Student: A tryptophan lies at the heart of this site, on an AraC effector-binding domain-containing protein. The target sequence is: MSTAKGASLKLTPQPEILTWPETHYVFLEKIGPFQNTAAQAWQELQQFVPGISEHNKITGFMSLYKVPPKIYRAGVSLAAAPQNLPEGLQYFKFDGGKYSRFVVTGPYSNLPEASGRVFQMVTEQKIQVRDDFNIENYVNDPKTTPEDQLITEILVPTV

The starting design is a 65-residue minibinder: MMTERERLEAELRETERRKREFAEEFRRLARKASEKNKRRFYLAYKRAEAMFNHKIAQLRRELAQ

Computed backbone of the complex, before any changes:
């Protein structure tokens, strides 16, 4: 047994069921393989954050994505519908609904592996999925949180 | 005709180059940002950086075989 890879993915083995609230979501969208589009979307979004925050209260950071059509959205939630939305950004009032939430603890670089494991668990546990966006919600602030203590929620839209 | 190893090495170099470009862009934006916005820039930067770090680690594991 190799202890060189002993650090295991810290991912909850069972989902918590919850209702995600209606969310005012402002975002950039990219189509294509997520190993490319996720980085591109977040890089571009960072350029807009000052413009967003000048007239709006940002309440959170999250990715929304759909696997089959390979849609990736990097974005922020706002306290209310956006004012003076910078050109190049889209707005969507995300209705929310029922989700199965898995929690990942650790560096964001673990998230692709964690997401793969989550979808494997969804299949293994026969969780019925709705045709809607998955949510990757970044709970705590990476500027003040050590990487091994970062908390990310992966929420799968379920029936 | 590239070998599989040569293809992986080229992909690693390109990924590392893109990561450096992201870091340069972040530093440029951060220099001009207000203090309250610097924190929000940092999250976006760290999320993008994580994708590059994940890909680089994957490529290095493949090249080590």
């Amino acid at each position: 047994m190799s202890t060189a890879k002993g650090a295991s993915l810290k991912l909850t083995p069972q989902p918590e069921i919850l209702t995600w609230p209606e969310t005012h979501y402002v975002f950039l969208e990219k189509i294509g393989p997520f190993q490319n589009t996720a980085a591109q979307a977040w890089q571009e979004l960072q350029q807009f954050v000052p413009g967003i925050s000048e007239h709006n209260k940002i309440t959170g950071f999250m990715s929304l994505y759909k696997v089959p059509p390979k849609i990736y959205r990097a974005g922020v939630s706002l306290a209310a519908a956006p004012q003076n939305l910078p050109e190049g950004l889209q707005y969507f009032k995300f209705d929310g609904g029922k989700y199965s939430r898995f929690v990942v603890t650790g560096p964001y670089s673990n998230l692709p592996e964690a997401s793969g494991r989550v979808f494997q668990m969804v299949t293994e546990q026969k969780i019925q999925v709705r045709d809607d966006f998955n949510i990757e919600n970044y709970v705590n602030d990476p500027k003040t949180t050590p990487e091994d203590q970062l908390i990310t929620e992966i929420l799968v839209p379920t029936v | 005709m590239m070998t599989e190893r040569e293809r992986l090495e080229a992909e690693l170099r390109e990924t590392e180059r893109r990561k450096r470009e992201f870091a340069e862009e972040f530093r440029r934006l951060a220099r001009k940002a207000s203090e309250k916005n610097k924190r929000r820039f940092y999250l976006a930067y760290k999320r993008a950086e994580a994708m590059f770090n994940h890909k680089i680690a994957q490529l290095r594991r493949e090249l080590a075989q």

How does it meet that tryptophan?

Tutor: Target W42 is approached by A44, R47 and A48 on the binder's second helix, which supplies most of the interface. The first helix adds contacts to target Q43, Q46 and Q47. Nothing here is measured: the structures and all effects on binding are computed.

Student: Binder A50, on the second helix, rests against target Y108 and S109. What does A50L do?

Tutor: It is expected to reduce affinity. The binder cannot be placed reliably, so the leucine's contacts are unknown. The helix probably lies too close to the target here to fit a larger side chain. Alanine stays.

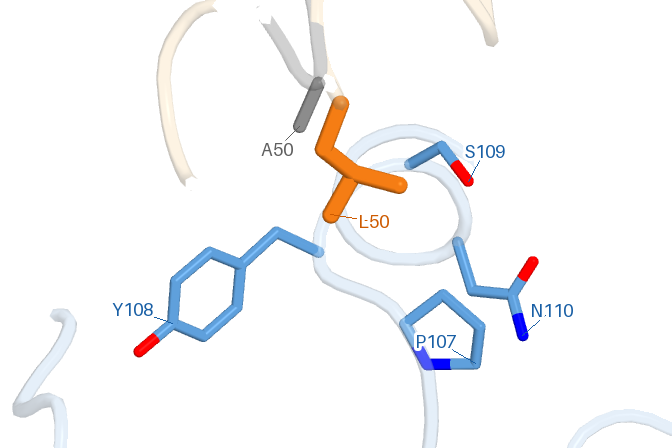
A50L laid onto the earlier design's pose, with the old side chain gray, the new one orange and target P107, Y108, S109 and N110 blue. The close-ups each come from a single predicted structure, whose polar contacts are dashed; a bond that most other predictions lack is treated as absent in the text.

Student: On the first helix, binder F22 leans on target Q43. What about F22N?

Tutor: Predicted binding is about the same. The binder adopts a different pose, in which the asparagine only grazes target K70, so this says little about which side chain suits the original spot. The swap is not kept.

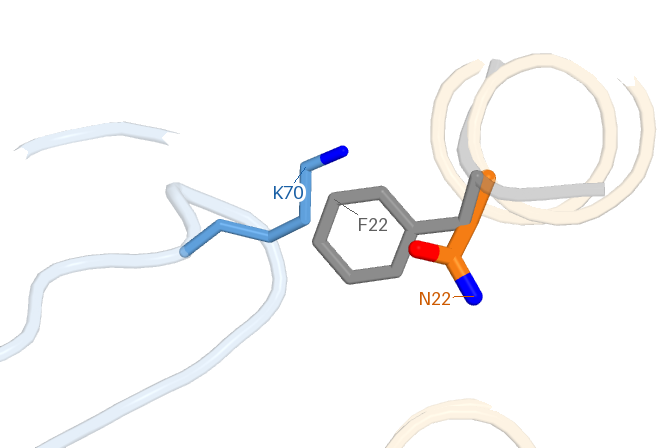
F22N near target K70, with the old binder laid onto the new pose.

Student: Binder R40, early in the second helix, lies against target V49, I58 and F61. How does R40K fare?

Tutor: It is predicted to be tolerated, with no gain, although the pose is uncertain. Those target residues are hydrophobic, so the arginine may contribute mainly its hydrocarbon stem, which lysine also has. R40 remains.

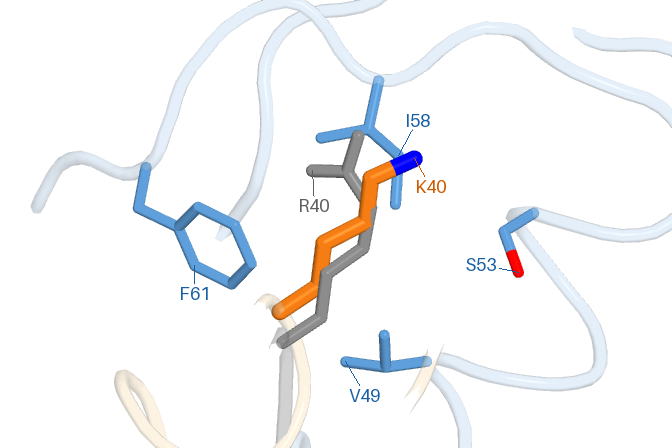
R40K beside target V49, S53, I58 and F61.

Student: Binder R47, midway along that helix, touches target W42, Y108, L111 and Y138, with a salt bridge to E136 and a hydrogen bond to Y138. What happens with R47Y?

Tutor: That design underperforms in silico and has no dependable pose. Arginine seems suited to this pocket because it can lie against aromatic rings while bringing a positive charge to target E136. Tyrosine offers a ring but no such charge.

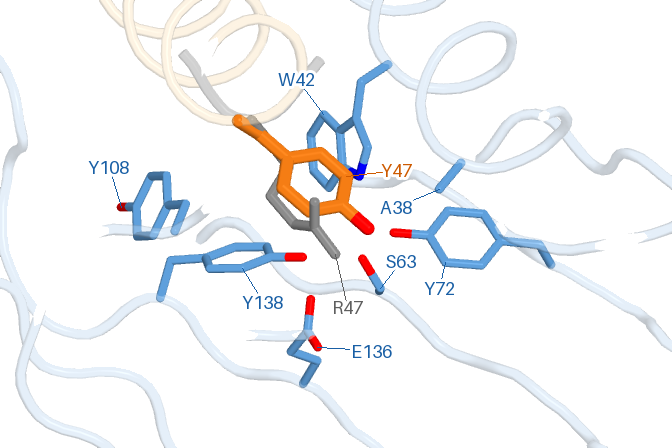
R47Y laid onto the earlier design's pose, among target W42, Y72, Y108, E136 and Y138.

Student: Near the start of the second helix, binder R39 forms a salt bridge with target D141 and touches K143. And R39H?

Tutor: It comes out level in the prediction. Histidine keeps the contact with target K143 and loses the salt bridge, which suggests that this charge pair adds little, perhaps because water competes for it. The starting design is still the best design so far.

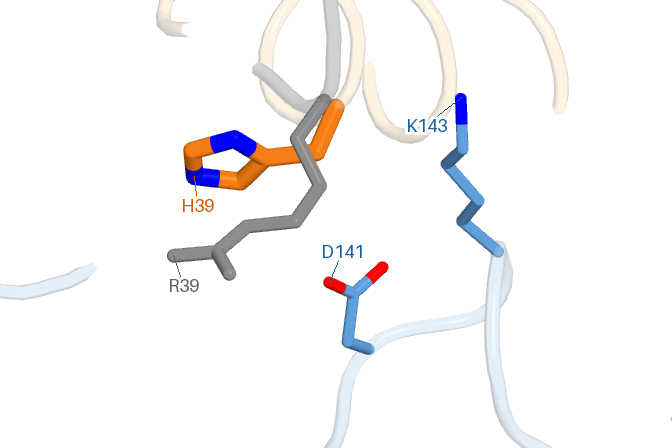
R39H with target D141 and K143.

Student: Binder A48 sits against target A39 and W42. What comes of A48T?

Tutor: Predicted binding is weaker, and no trustworthy pose emerges. Threonine branches right beside the backbone, so it may crowd a close meeting of two helices. It also favors helix formation less than alanine does.

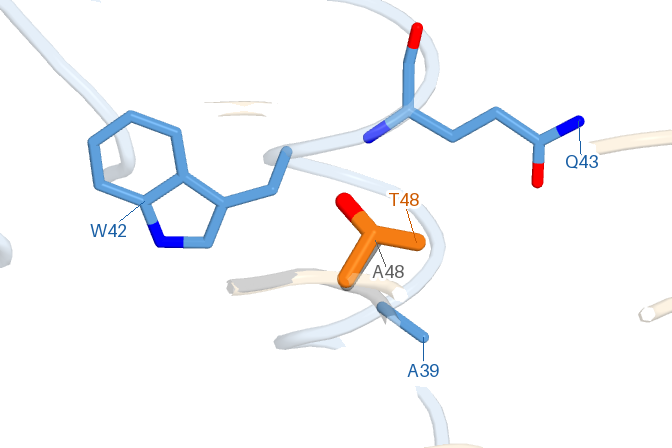
A48T facing target A39, W42 and Q43.

Student: Binder K46, also on the second helix, lies along target Y108 and pairs with E147. How does K46Q compare?

Tutor: The swap is predicted to be damaging. The glutamine's contacts cannot be assigned, but a neutral amide cannot replace the salt bridge to target E147, and that is the likely cost.

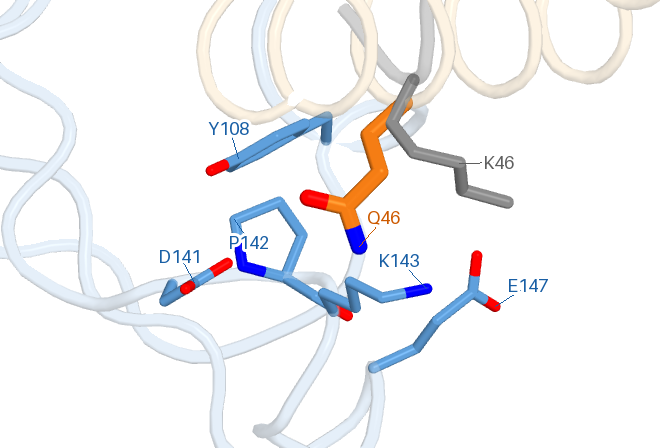
K46Q laid onto the earlier design's pose, near target Y108, D141, P142, K143 and E147.

Student: A turn earlier, binder Y42 covers P142 and K143 in a target loop. What does Y42R give?

Tutor: It comes out behind in the prediction, with the binder's placement unresolved. Aromatic rings stack well on proline. Arginine probably gives up that fit while bringing a positive charge close to target K143.

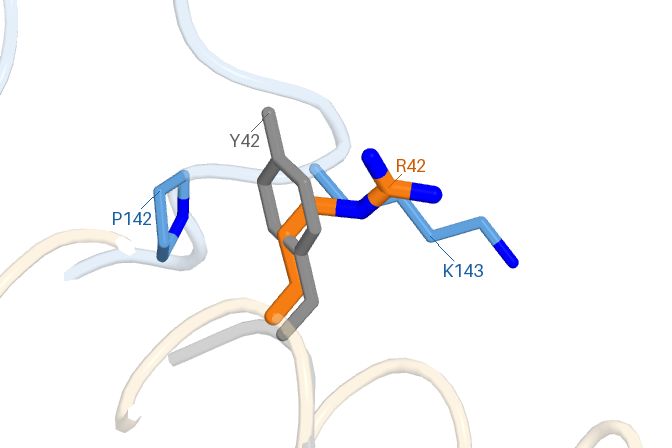
Y42R next to target P142 and K143.

Student: Binder F26, on the first helix, only brushes target Q46. What is the effect of F26Y?

Tutor: It is expected to enhance affinity, and this becomes the best design so far. The tyrosine still only brushes target Q46, while binder L43 gains a contact with target W42. The added hydroxyl may subtly alter how the binder sits, but the local contacts do not explain the gain.

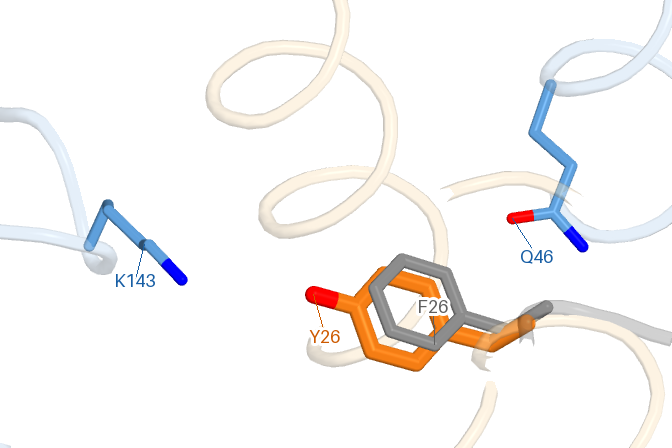
F26Y with target Q46 and K143.

Student: With Y26 carried forward, neighboring binder E25 hydrogen-bonds to target Q43 and Q47. What about E25D?

Tutor: Predicted binding is weaker than for the best design so far, and the pose is unreliable. Aspartate keeps the charge but is one carbon shorter, so it may fall short of the glutamines. It is also a poorer helix former.

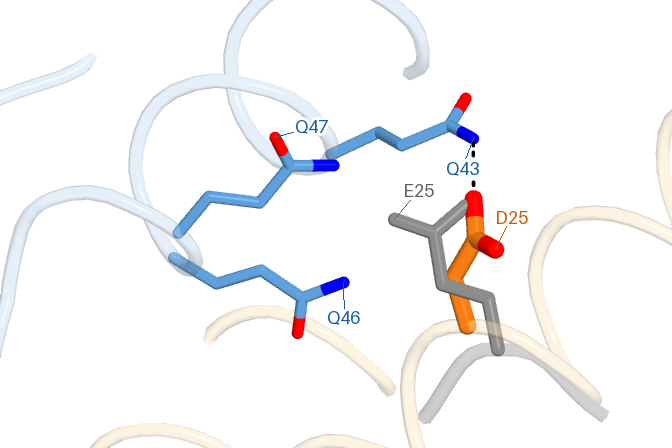
E25D alongside target Q43, Q46 and Q47.

Student: Binder A44, on the second helix, rests on target Q46 in this design. How does A44Y do?

Tutor: It is expected to reduce affinity sharply. No credible pose is found. The alanine faces the target helix carrying W42 and Q46 at close range, and a tyrosine ring would probably hold the two surfaces apart.

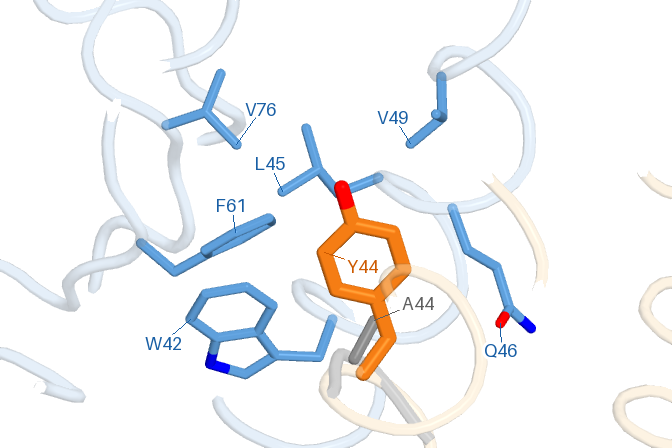
A44Y among target W42, L45, Q46, V49, F61 and V76.

Student: At the start of the second helix, binder N37 touches target P50 and hydrogen-bonds to S53. What follows from N37L?

Tutor: The design underperforms in silico, and its contacts cannot be read with confidence. A leucine side chain is similar in size but cannot hydrogen-bond, so the lost link to target S53 is a plausible cause.

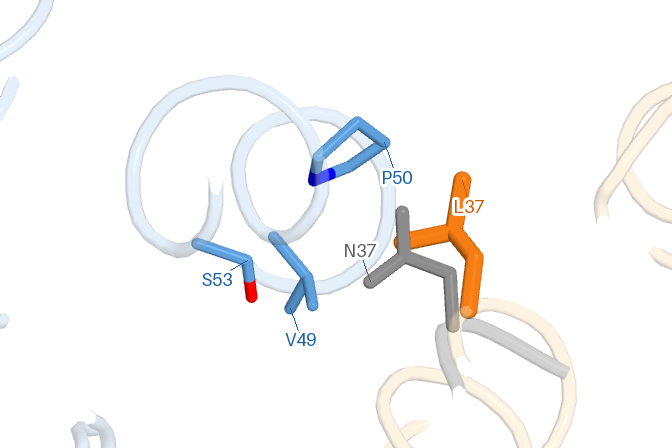
N37L near target V49, P50 and S53.

Student: Binder R47 still sits among the target's aromatic rings, paired with E136. What does R47L do?

Tutor: It is predicted to be damaging, and leaves the pose in doubt. Leucine could offer hydrophobic contact, but it has neither the reach nor the polar tip to engage target E136 and the hydroxyl of Y138. As with tyrosine, packing alone seems insufficient.

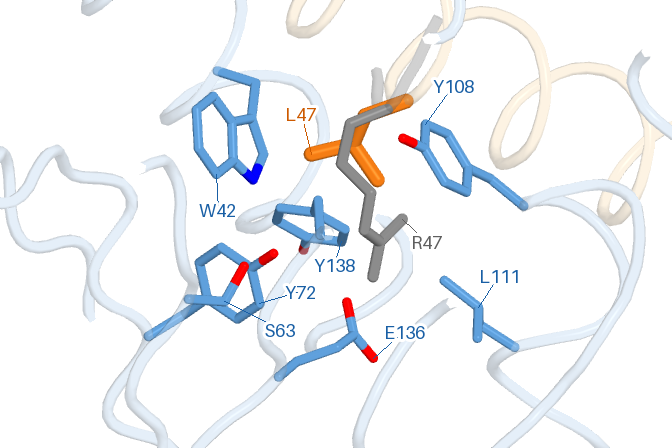
R47L laid onto the earlier design's pose, with target W42, Y72, Y108, L111, E136 and Y138.

Student: Binder F41, on the second helix, lies across target Q46, V49 and P50. How does F41L turn out?

Tutor: It comes out far ahead in the prediction, and joins Y26 in the best design so far. Leucine touches only target Q46, but the first helix gains contacts: binder F22 with target Q46, and binder E25 and L29 with target Q47. Binder E49 also no longer sits near the like charge of target E147. In exchange, binder N37 loses target P50 and binder L43 loses target W42. One reading is that the bulky ring props the binder up, and leucine lets the first helix settle closer.

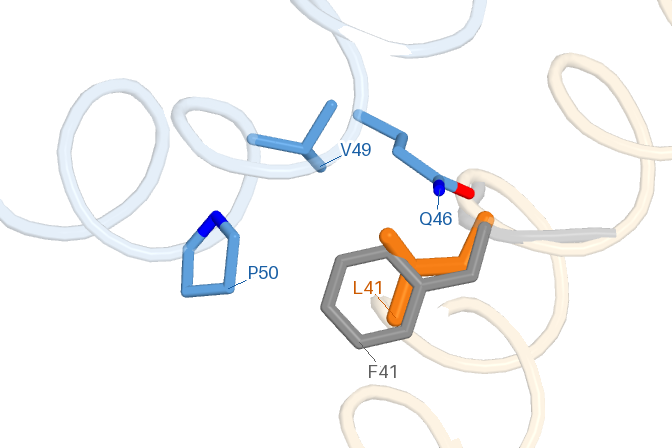
F41L against target Q46, V49 and P50.

Student: With Y26 and L41 in place, binder F22 contacts target Q43 and Q46. What does F22N do here?

Tutor: Predicted binding is much stronger, and the swap is kept. Asparagine still touches target Q43 and now hydrogen-bonds to Q46. Binder L41 gains target V49 and binder A48 gains target W42 and Q43, while binder E25 loses its hold on target Q43 and Q47. A small amide plausibly suits this glutamine-rich surface. Since the same swap is neutral in the starting design, its benefit appears to depend on the seating provided by Y26, L41 or both.

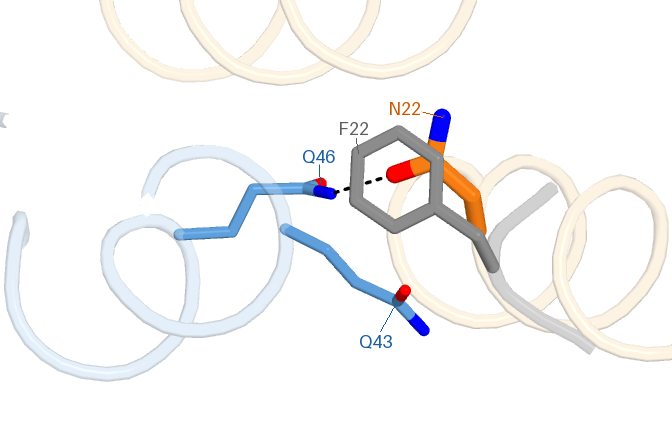
F22N with target Q43 and Q46.

Student: In this design, binder R47 keeps its contacts with target W42, Y108, L111, E136 and Y138. What about R47V?

Tutor: It falls far behind the best design so far in the prediction, with no settled pose. Short, branched valine would probably leave the pocket largely empty and target E136 without its partner. Like tyrosine and leucine, it lacks arginine's combination of length and charge.

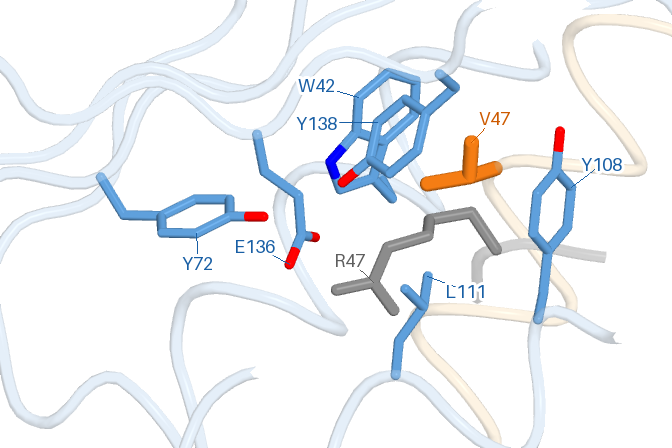
R47V among target W42, Y72, Y108, L111, E136 and Y138.

Student: Which design is best overall?

Tutor: The one carrying F22N/F26Y/F41L, which far outperforms the start in silico and has a confidently predicted interface. Its sequence is: MMTERERLEAELRETERRKRENAEEYRRLARKASEKNKRRLYLAYKRAEAMFNHKIAQLRRELAQ

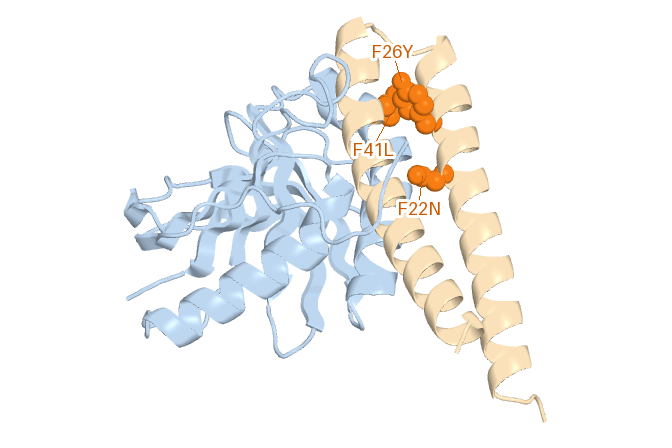
The whole final complex, with the target pale blue, the binder pale orange and the side chains of F22N/F26Y/F41L as orange spheres.

Student: So what does this target want from a binder?

Tutor: The predictions favor a helix that places arginine at binder position 47, among target W42, Y108 and Y138 and paired with E136. Around it, they favor binder K46 for target E147, a ring at binder 42 over target P142, and a hydrogen-bonding side chain at binder 37 for target S53. Binder L43 and M51 add hydrophobic contact, though no swap tests them. Binder 39 and 40 appear more forgiving, accepting histidine and lysine respectively.

Along the target's glutamine-rich helix, the predictions prefer leucine to phenylalanine at binder 41, tyrosine at 26 and, with those present, asparagine at 22. Glutamate is preferred to aspartate at binder 25, although its hydrogen bonds are absent from the final design. Above all, the predictions argue against giving up the arginine at binder 47 or adding bulk at 44, 48 and 50, where alanine seems to let the helix lie close to the target.